# Fitting a nanobody to an endonuclease

How does a binder cover greasy side chains without stranding the charges beside them? That is the problem on this endonuclease from Hyphomonadaceae, where tryptophans sit among arginines and a glutamate on a largely helical surface, next to a strand that offers backbone hydrogen bonds.

Target sequence: MSQGLFLGPSSKSRHVTPRRIKLNSGNHTQGNRILAKYDFIACYILANRKNGTLYTGVTSDLFQRMEQHKLRKGSMFAAKYGCDRLVWFARFPEMAPALQRESTIKGWPRRWKINLIEEHNPDWNDLSAQLSEYGW

Starting nanobody: QVQLVESGGGLVQAGGSLRLSCVVSGSVSRIFAMGWYRQAPGKQRELVAAILSRGDTNYVDSVKGRFTISKDNAKKTVYLQMNSLKPEDTADYFCNLMGLSLIGDDVWGQGTQVTVSS

The predicted pose of the binder on its target:
Amino acid sequence: MSQGLFLGPSSKSRHVTPRRIKLNSGNHTQGNRILAKYDFIACYILANRKNGTLYTGVTSDLFQRMEQHKLRKGSMFAAKYGCDRLVWFARFPEMAPALQRESTIKGWPRRWKINLIEEHNPDWNDLSAQLSEYGW
Amino acid sequence: QVQLVESGGGLVQAGGSLRLSCVVSGSVSRIFAMGWYRQAPGKQRELVAAILSRGDTNYVDSVKGRFTISKDNAKKTVYLQMNSLKPEDTADYFCNLMGLSLIGDDVWGQGTQVTVSS
């Protein structure tokens, strides 16, 4: 994940234009859930509703970032359009590949973002309540 | 472990053609998409063309009508046919594989250089 965060996506409102499989929990886990010690680096997609406005972001700590989004402090764009439902994410061991994934998804047509979401989340459920099951 | 090996880059005159190949080796779980991206010096890496495992394709506007992405599942290969090449197409071209895992483990190739002379 990131320390020092490359804060570009989370600090910008420029994108108007908008499962449950336990990740290898032993891969980066020391059996400890202290977020400051073990980051949850992720690329993610928020929506305001099913088939609604999409926001793509990246973060070094998805737990903390979702708290910020729920309080409308995550990004100006997400706050403006009410995007606080976590509809998709992928976890990364490093910020660099997470940033690349974000750039990739931002370049996709909307239909492809929807396809990605619906592969594992066809009902666009808010996955934020389940993050502890994906954490390490 | 999955590896992507690109080939087919080179020097070509404007108006010419090249065919890039990306061979997938190793054990591959479910694939969501594969694609070609390019990066010119001092620029950000950008999508050129992508193909979903289900066959749907997408292209950046500047290459529509000139480039065609395709795949051969038996050879585990994705192709980019590049016609009517322009100097603006000069870049490193990278193959990408995006799987369906929630572990973000995109695979990228090492890149193949395409240089289009005027």
């Amino acid at each position: 994940m990131s320390q020092g965060l490359f804060l570009g996506p989370s600090s910008k409102s420029r994108h108007v234009t908008p499962r449950r499989i336990k990740l290898n929990s032993g891969n980066h886990t020391q059996g400890n859930r202290i977020l400051a010690k073990y980051d949850f680096i992720a690329c993610y997609i928020l929506a305001n509703r099913k088939n609604g406005t999409l926001y793509t972001g990246v973060t070094s700590d998805l737990f903390q970032r979702m708290e910020q989004h729920k309080l409308r402090k995550g990004s100006m764009f997400a706050a403006k359009y009410g995007c606080d439902r976590l509809v998709w994410f992928a976890r990364f061991p490093e910020m660099a590949p997470a940033l690349q994934r974000e750039s990739t998804i931002k370049g996709w047509p909307r239909r492809w973002k929807i396809n990605l979401i619906e592969e594992h989340n066809p009902d666009w459920n808010d996955l934020s309540a389940q993050l502890s099951e994906y954490g390490w | 472990q999955v590896q992507l090996v690109e080939s087919g880059g080179g020097l070509v005159q404007a108006g010419g053609s090249l065919r890039l190949s990306c061979v997938v080796s190793g054990s591959v779980s479910r694939i969501f998409a594969m694609g070609w991206y390019r990066q010119a010096p001092g620029k950000q890496r950008e999508l050129v063309a992508a193909i979903l495992s289900r066959g749907d394709t997408n292209y950046v506007d500047s290459v529509k009508g000139r480039f065609t992405i395709s795949k051969d599942n038996a050879k585990k290969t994705v192709y980019l046919q590049m016609n009517s090449l322009k100097p603006e197409d000069t870049a490193d071209y990278f193959c990408n594989l995006m799987g369906l895992s929630l572990i973000g483990d995109d695979v990228w190739g090492q890149g193949t250089q395409v240089t289009v002379s005027s």

All structures and binding effects here are computed predictions, not bench measurements. Numbering runs sequentially along each chain and follows no antibody scheme.

At the start, the binder's Phe32 in CDR1 lies against the target's Trp108, Asn115, Leu116 and Glu119. CDR2 gathers around the target's Trp112, while CDR3 reaches its Arg101 and pairs with its strand at Arg91. Each candidate mutates the binder and is compared with the reference, the best design so far.

1. Q: If threonine went in place of Asn58, proline in place of Leu102 and lysine in place of Gly104, would the predicted complex be more or less stable? A: Much less stable, with no reliable pose. In the reference, Asn58 in CDR2 rests on the target's Pro109 and Trp112, and both CDR3 residues hydrogen-bond to its Arg91 backbone. Proline lacks a backbone NH and lysine needs more room than glycine, so either might disrupt that pairing.

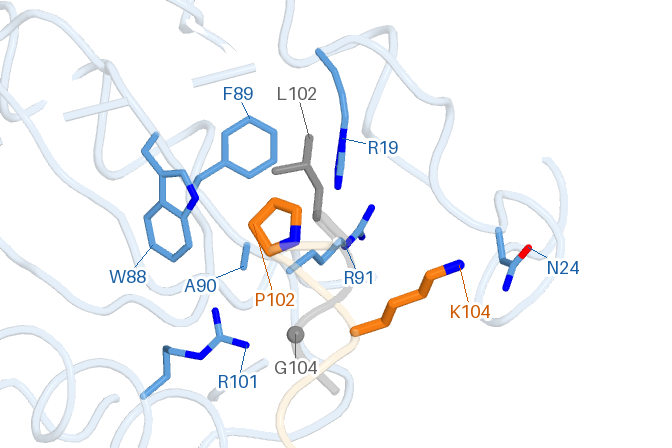
Proline at 102 and lysine at 104 overlaid on the reference pose near the target's Phe89 and Arg91, with old side chains gray, new ones orange and target residues blue. Dashes in these pictures mark polar contacts in a single prediction; the text goes by what most predictions agree on, which may be fewer bonds.

2. Q: Does the variant with tryptophan in place of Phe32 and leucine in place of Ile51 lose predicted affinity? A: Yes, a great deal, and its placement becomes uncertain. Phe32 nestles between the target's Trp108 and Leu116, whereas Ile51 in CDR2 only grazes its Trp112. The larger ring may not fit, though the leucine could also contribute.

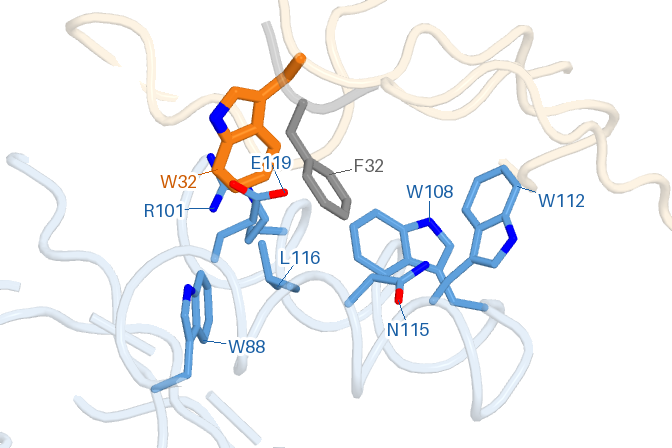
Tryptophan at 32 overlaid on the reference pose, with the target's Trp108, Asn115 and Leu116.

3. Q: What is the computed verdict on glycine in place of Arg30 and alanine in place of Ser101: tighter, looser or the same? A: Far looser, with no convincing pose. Arg30 in CDR1 only brushes the target's Glu119, and Ser101 in CDR3 has no lasting partner. These contacts do not explain so large a loss.

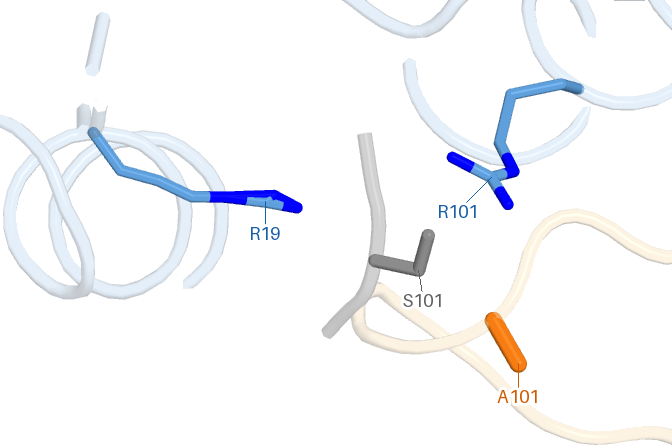
Alanine at 101 overlaid on the reference pose, with the target's Arg19 and Arg101.

4. Q: Which way do arginine in place of Asp56 and serine in place of Thr57 push predicted binding? A: Sharply downward, leaving no dependable pose. In CDR2, Asp56 forms a salt bridge with the target's Arg111, while Thr57 skims its Trp112. Turning an attraction into a meeting of positive charges is the likelier cause.

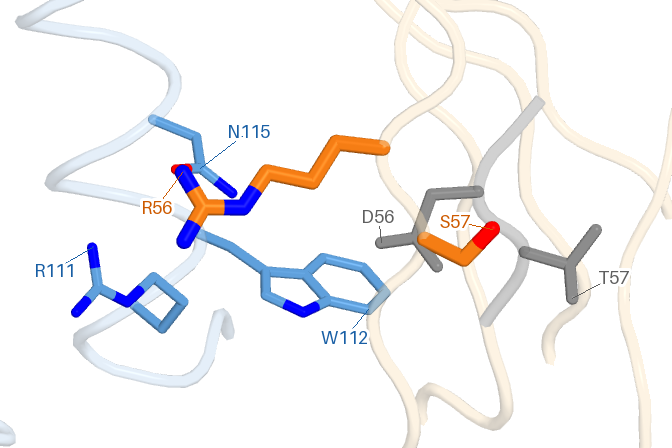
Arginine at 56 and serine at 57, with the target's Arg111 and Trp112.

5. Q: Would you expect glutamate in place of Phe32 and leucine in place of Ile51 to help engage the target? A: No, they should hinder it badly, and no trustworthy pose emerges. Glutamate would bring negative charge to a greasy patch beside the target's Glu119. That suggests phenylalanine suits the spot, although candidates 2 and 5 share Leu51, which clouds the comparison.

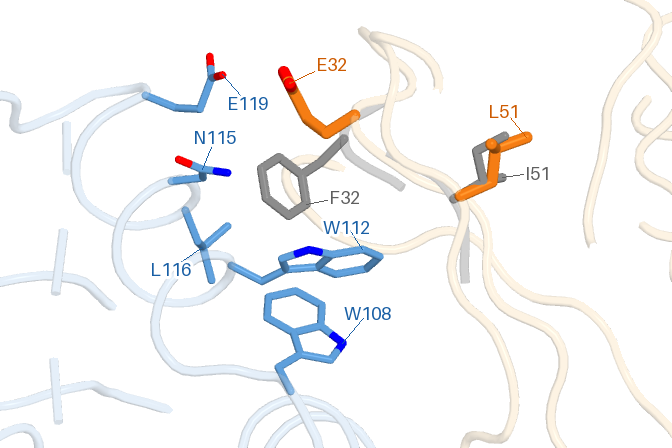
Glutamate at 32 and leucine at 51 overlaid on the reference pose, with the target's Trp108, Trp112 and Glu119.

6. Q: Does predicted binding survive lysine in place of Arg54, glutamate in place of Asp56 and glutamate in place of Thr57? A: Yes, and it improves. In a shifted pose, Glu56 keeps the salt bridge to the target's Arg111 and also packs against and hydrogen-bonds to its Trp112. The longer acid may help, but it arrives with Lys54, which newly brushes the target's Glu119, and Glu57, which still just grazes Trp112. All three CDR2 mutations enter the reference.

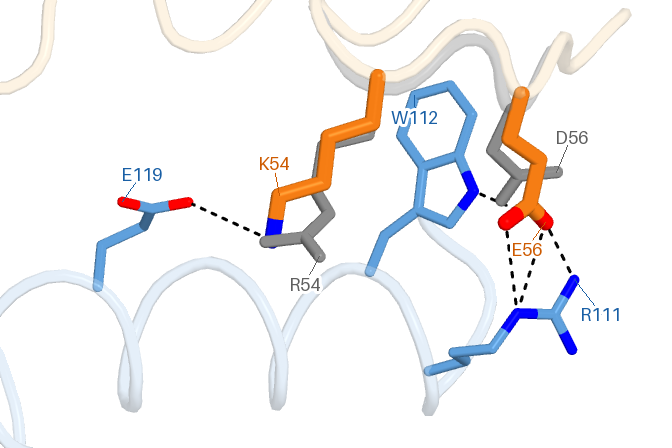
Glutamate at 56 and lysine at 54 near the target's Arg111, Trp112 and Glu119, with the old binder overlaid on the new pose.

7. Q: With glycine in place of Ala50 and phenylalanine in place of Leu102, is the modelled complex more or less stable? A: More stable. Phe102 keeps leucine's contacts with the target's Arg91 backbone and Tyr134, and adds its Phe89 and His120. A ring plausibly suits these aromatic neighbors. Gly50 in CDR2 gives up most of alanine's contact with the target's Trp112, and its own effect is unknown. Both mutations carry forward.

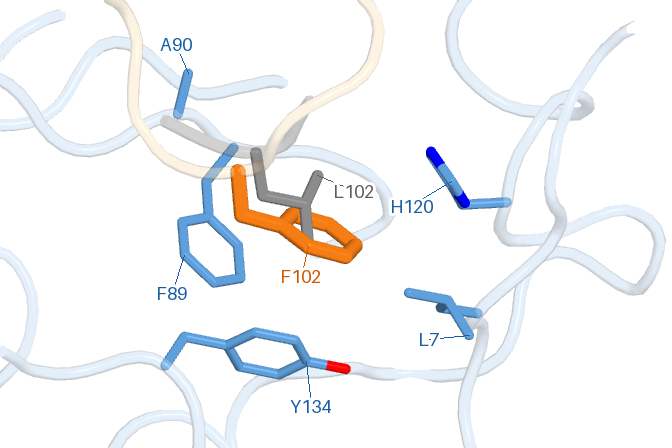
Phenylalanine at 102, with the target's Phe89, His120 and Tyr134.

8. Q: Is predicted affinity lost with leucine in place of Ile51, valine in place of Leu100 and asparagine in place of Ser101? A: Yes, it falls. Val100 in CDR3 preserves leucine's contacts with the target's Glu119 and His120, and positions 51 and 101 stay marginal. The pose shifts, however: among other changes, Phe32 leaves the target's Glu119 and Glu56 stops packing on its Trp112. No single cause stands out, though Leu51 evidently can allow a pose.

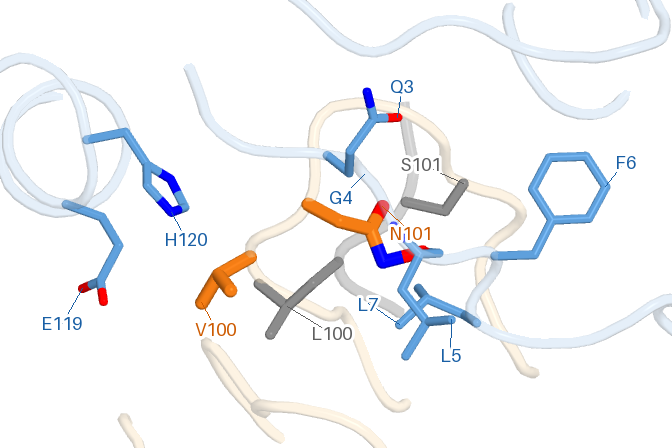
Valine at 100 and asparagine at 101, with the target's Leu5, Glu119 and His120.

9. Q: Tighter, looser or the same: what is predicted for valine in place of Phe32, histidine in place of Leu100 and tryptophan in place of Phe102? A: Looser. Val32 retains only a glancing touch on the target's Leu116. His100 trades the target's Glu119 and His120 for a backbone hydrogen bond to its Arg101. Trp102 holds the strand pairing but loses the target's Phe89 and Tyr134. The lost packing probably outweighs the new hydrogen bonds.

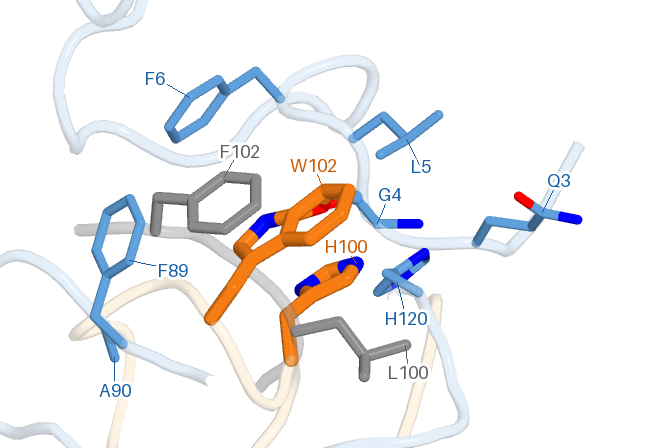
Tryptophan at 102 and histidine at 100, with the target's Phe89, Ala90 and His120.

10. Q: In which direction do phenylalanine in place of Leu52 and lysine in place of Ile103 move computed binding? A: Steeply downward. Phe52 in CDR2 rests on the target's Trp112, as leucine does. In CDR3, Lys103 loses isoleucine's packing on the target's Trp136 and sits near its Arg91, a like charge. That may be the cost, though the binder's framework Tyr37 also loses a hydrogen bond to the target's Thr104.

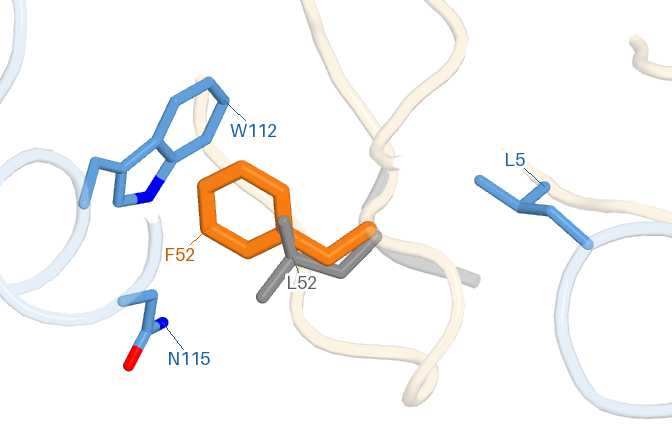
Phenylalanine at 52 near the target's Trp112 and Asn115, with the old binder overlaid on the new pose.

11. Q: Should asparagine in place of Arg30, asparagine in place of Gly50 and histidine in place of Gly104 help engagement? A: No, they are predicted to hinder it severely, with no settled pose. Arg30 only skims the target's His120. Gly50 lies by its Trp112 and Gly104 pairs with its Arg91, so new side chains could crowd either place.

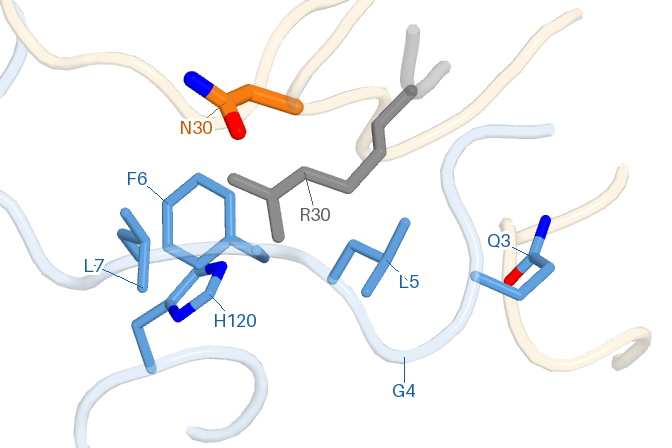
Asparagine at 30, with the target's Leu5, Phe6 and His120.

12. Q: Does modelled binding come through lysine in place of Glu57 and leucine in place of Gly104 intact? A: No, it weakens greatly. Position 57 grazes the target's Trp112 either way. Leu104 loses the backbone bond to the target's Arg91 and merely brushes its Phe92 and Arg101, while the pose shifts and Ile103 leaves its Trp136. With candidates 1 and 11, this suggests little room for a side chain at 104, though the charge reversal at 57 may matter too.

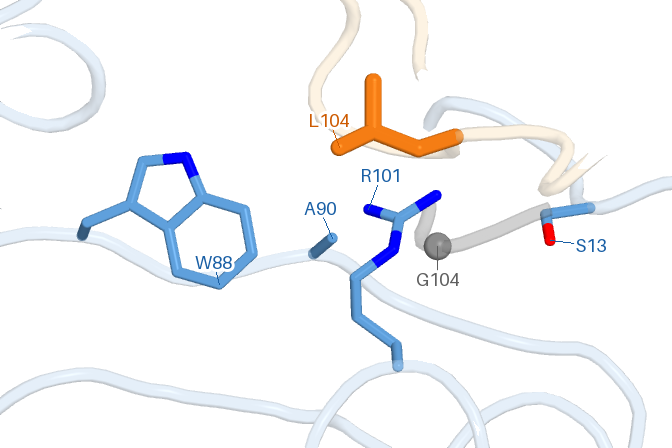
Leucine at 104 near the target's Ala90 and Arg101, with the old binder overlaid on the new pose.

13. Q: Would glycine in place of Ser29, histidine in place of Asn58 and glutamate in place of Met98 make the predicted complex more or less stable? A: More stable. Glu98 in CDR3 keeps methionine's packing on the target's Arg101 and Trp108 and adds a salt bridge to that arginine, a plausible source of the gain. His58 retains the target's Pro109 and Trp112, and Gly29 in CDR1 has no steady partner. Elsewhere, the binder's Ala33 gains contact with Trp112 as Glu56 loses it. This becomes the reference.

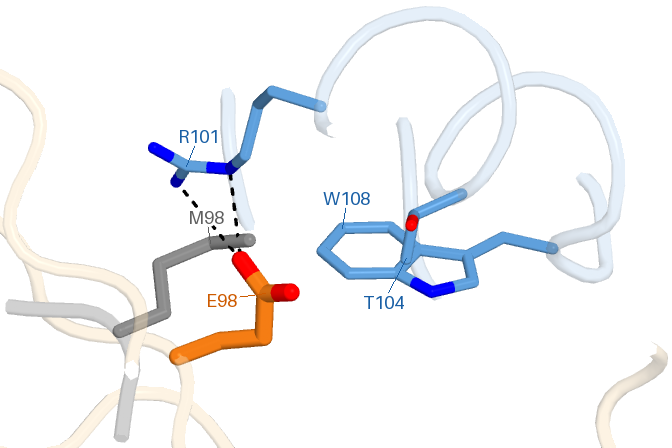
Glutamate at 98, with the target's Arg101, Thr104 and Trp108.

14. Q: Do alanine in place of Gly50, glycine in place of Ser101 and leucine in place of Asp106 cost predicted affinity? A: Yes, heavily, and no credible pose remains. Earlier references accommodate Ala50, and Ser101 hardly reaches the target's Ala90. Suspicion falls on position 106 in CDR3, where leucine cannot replace aspartate's salt bridge to the target's Arg101.

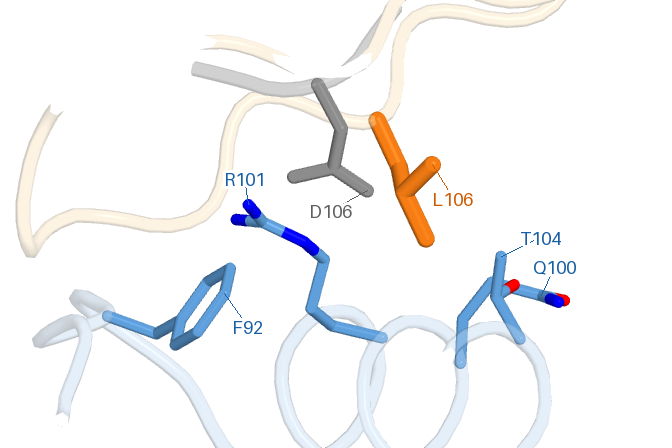
Leucine at 106 overlaid on the reference pose, with the target's Gln100, Arg101 and Thr104.

15. Q: What is the computed verdict on leucine in place of His58, aspartate in place of Ser101 and leucine in place of Asp106? A: Far looser, again without a reliable pose. Losing the acid that faces the target's Arg101 is the likely common thread. Both candidates also change Ser101, however, and this one alters the binder's contact with the target's Pro109 and Trp112.

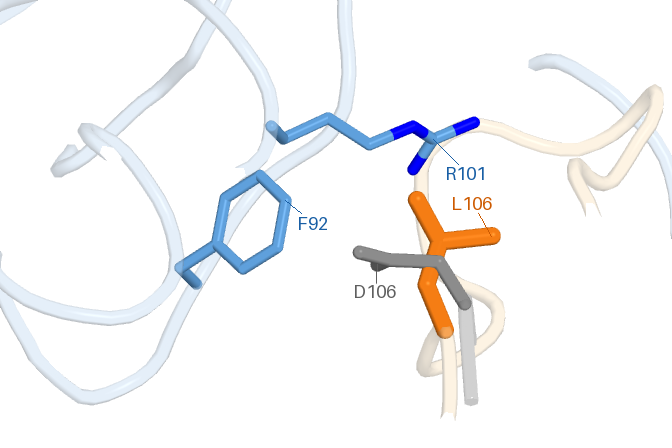
Leucine at 106 overlaid on the reference pose, with the target's Phe92 and Arg101.

16. Q: Which way is binding predicted to go with asparagine in place of Leu52, aspartate in place of Glu98 and arginine in place of Phe102? A: Downward. Asn52 keeps the target's Trp112 but loses its Asn115. Asp98 still bridges to the target's Arg101, and Arg102 keeps the strand contacts while adding Tyr134 and a hydrogen bond to the Phe89 backbone. The pose shifts and Lys54 loses a salt bridge to the target's Glu119, but these mixed changes give no clear explanation.

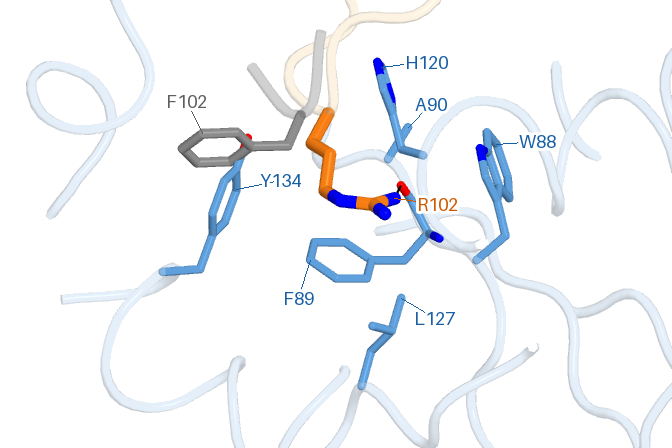
Arginine at 102 near the target's Phe89 and Tyr134, with the old binder overlaid on the new pose.

17. Q: Would you expect proline in place of Arg30 and isoleucine in place of Leu52 to help engage the target? A: No, predicted engagement is about unchanged, and the reference stays. Ile52 matches leucine's packing on the target's Trp112 and Asn115. Positions 30 and 54 lose their salt bridges to the target's Glu119, but new hydrogen bonds, from Ser53 to that glutamate and Lys54 to the target's Asn115, may compensate.

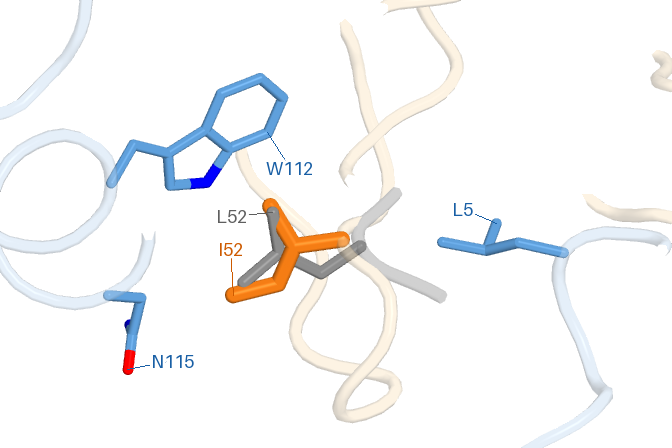
Isoleucine at 52 near the target's Trp112 and Asn115, with the old binder overlaid on the new pose.

The best design is candidate 13, which also carries the mutations of candidates 6 and 7. It has a confidently modelled interface and is predicted to bind far better than the start.

Final sequence: QVQLVESGGGLVQAGGSLRLSCVVSGSVGRIFAMGWYRQAPGKQRELVAGILSKGEEHYVDSVKGRFTISKDNAKKTVYLQMNSLKPEDTADYFCNLEGLSFIGDDVWGQGTQVTVSS

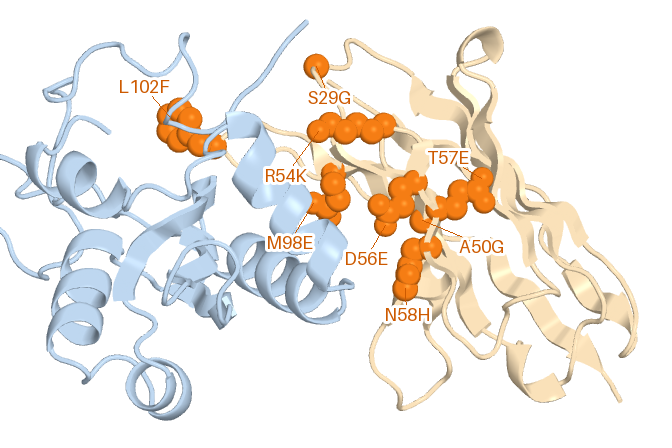
The final complex, with the target pale blue, the binder pale orange and the side chains that differ from the start as orange spheres.

So what does this target want? Because the mutations come in groups, every preference is an inference. The predictions favor acids facing its arginines: binder Glu56 at Arg111, and Glu98 and Asp106 at Arg101. They favor phenylalanine at 32 against the target's Trp108 and Leu116, leucine or isoleucine at 52 on its Trp112, and histidine or asparagine at 58 by its Pro109. Along the target's strand, they favor Phe102 against Phe89, with that residue and Gly104 bonded to the Arg91 backbone. The binder's Arg30 and Lys54 pair with the target's Glu119, but those salt bridges look replaceable.

The predictions argue against a positive charge at 56 or 103, leucine at 106, proline at 102, any of the tested side chains at 104, and trading Phe32 for something larger, smaller or charged.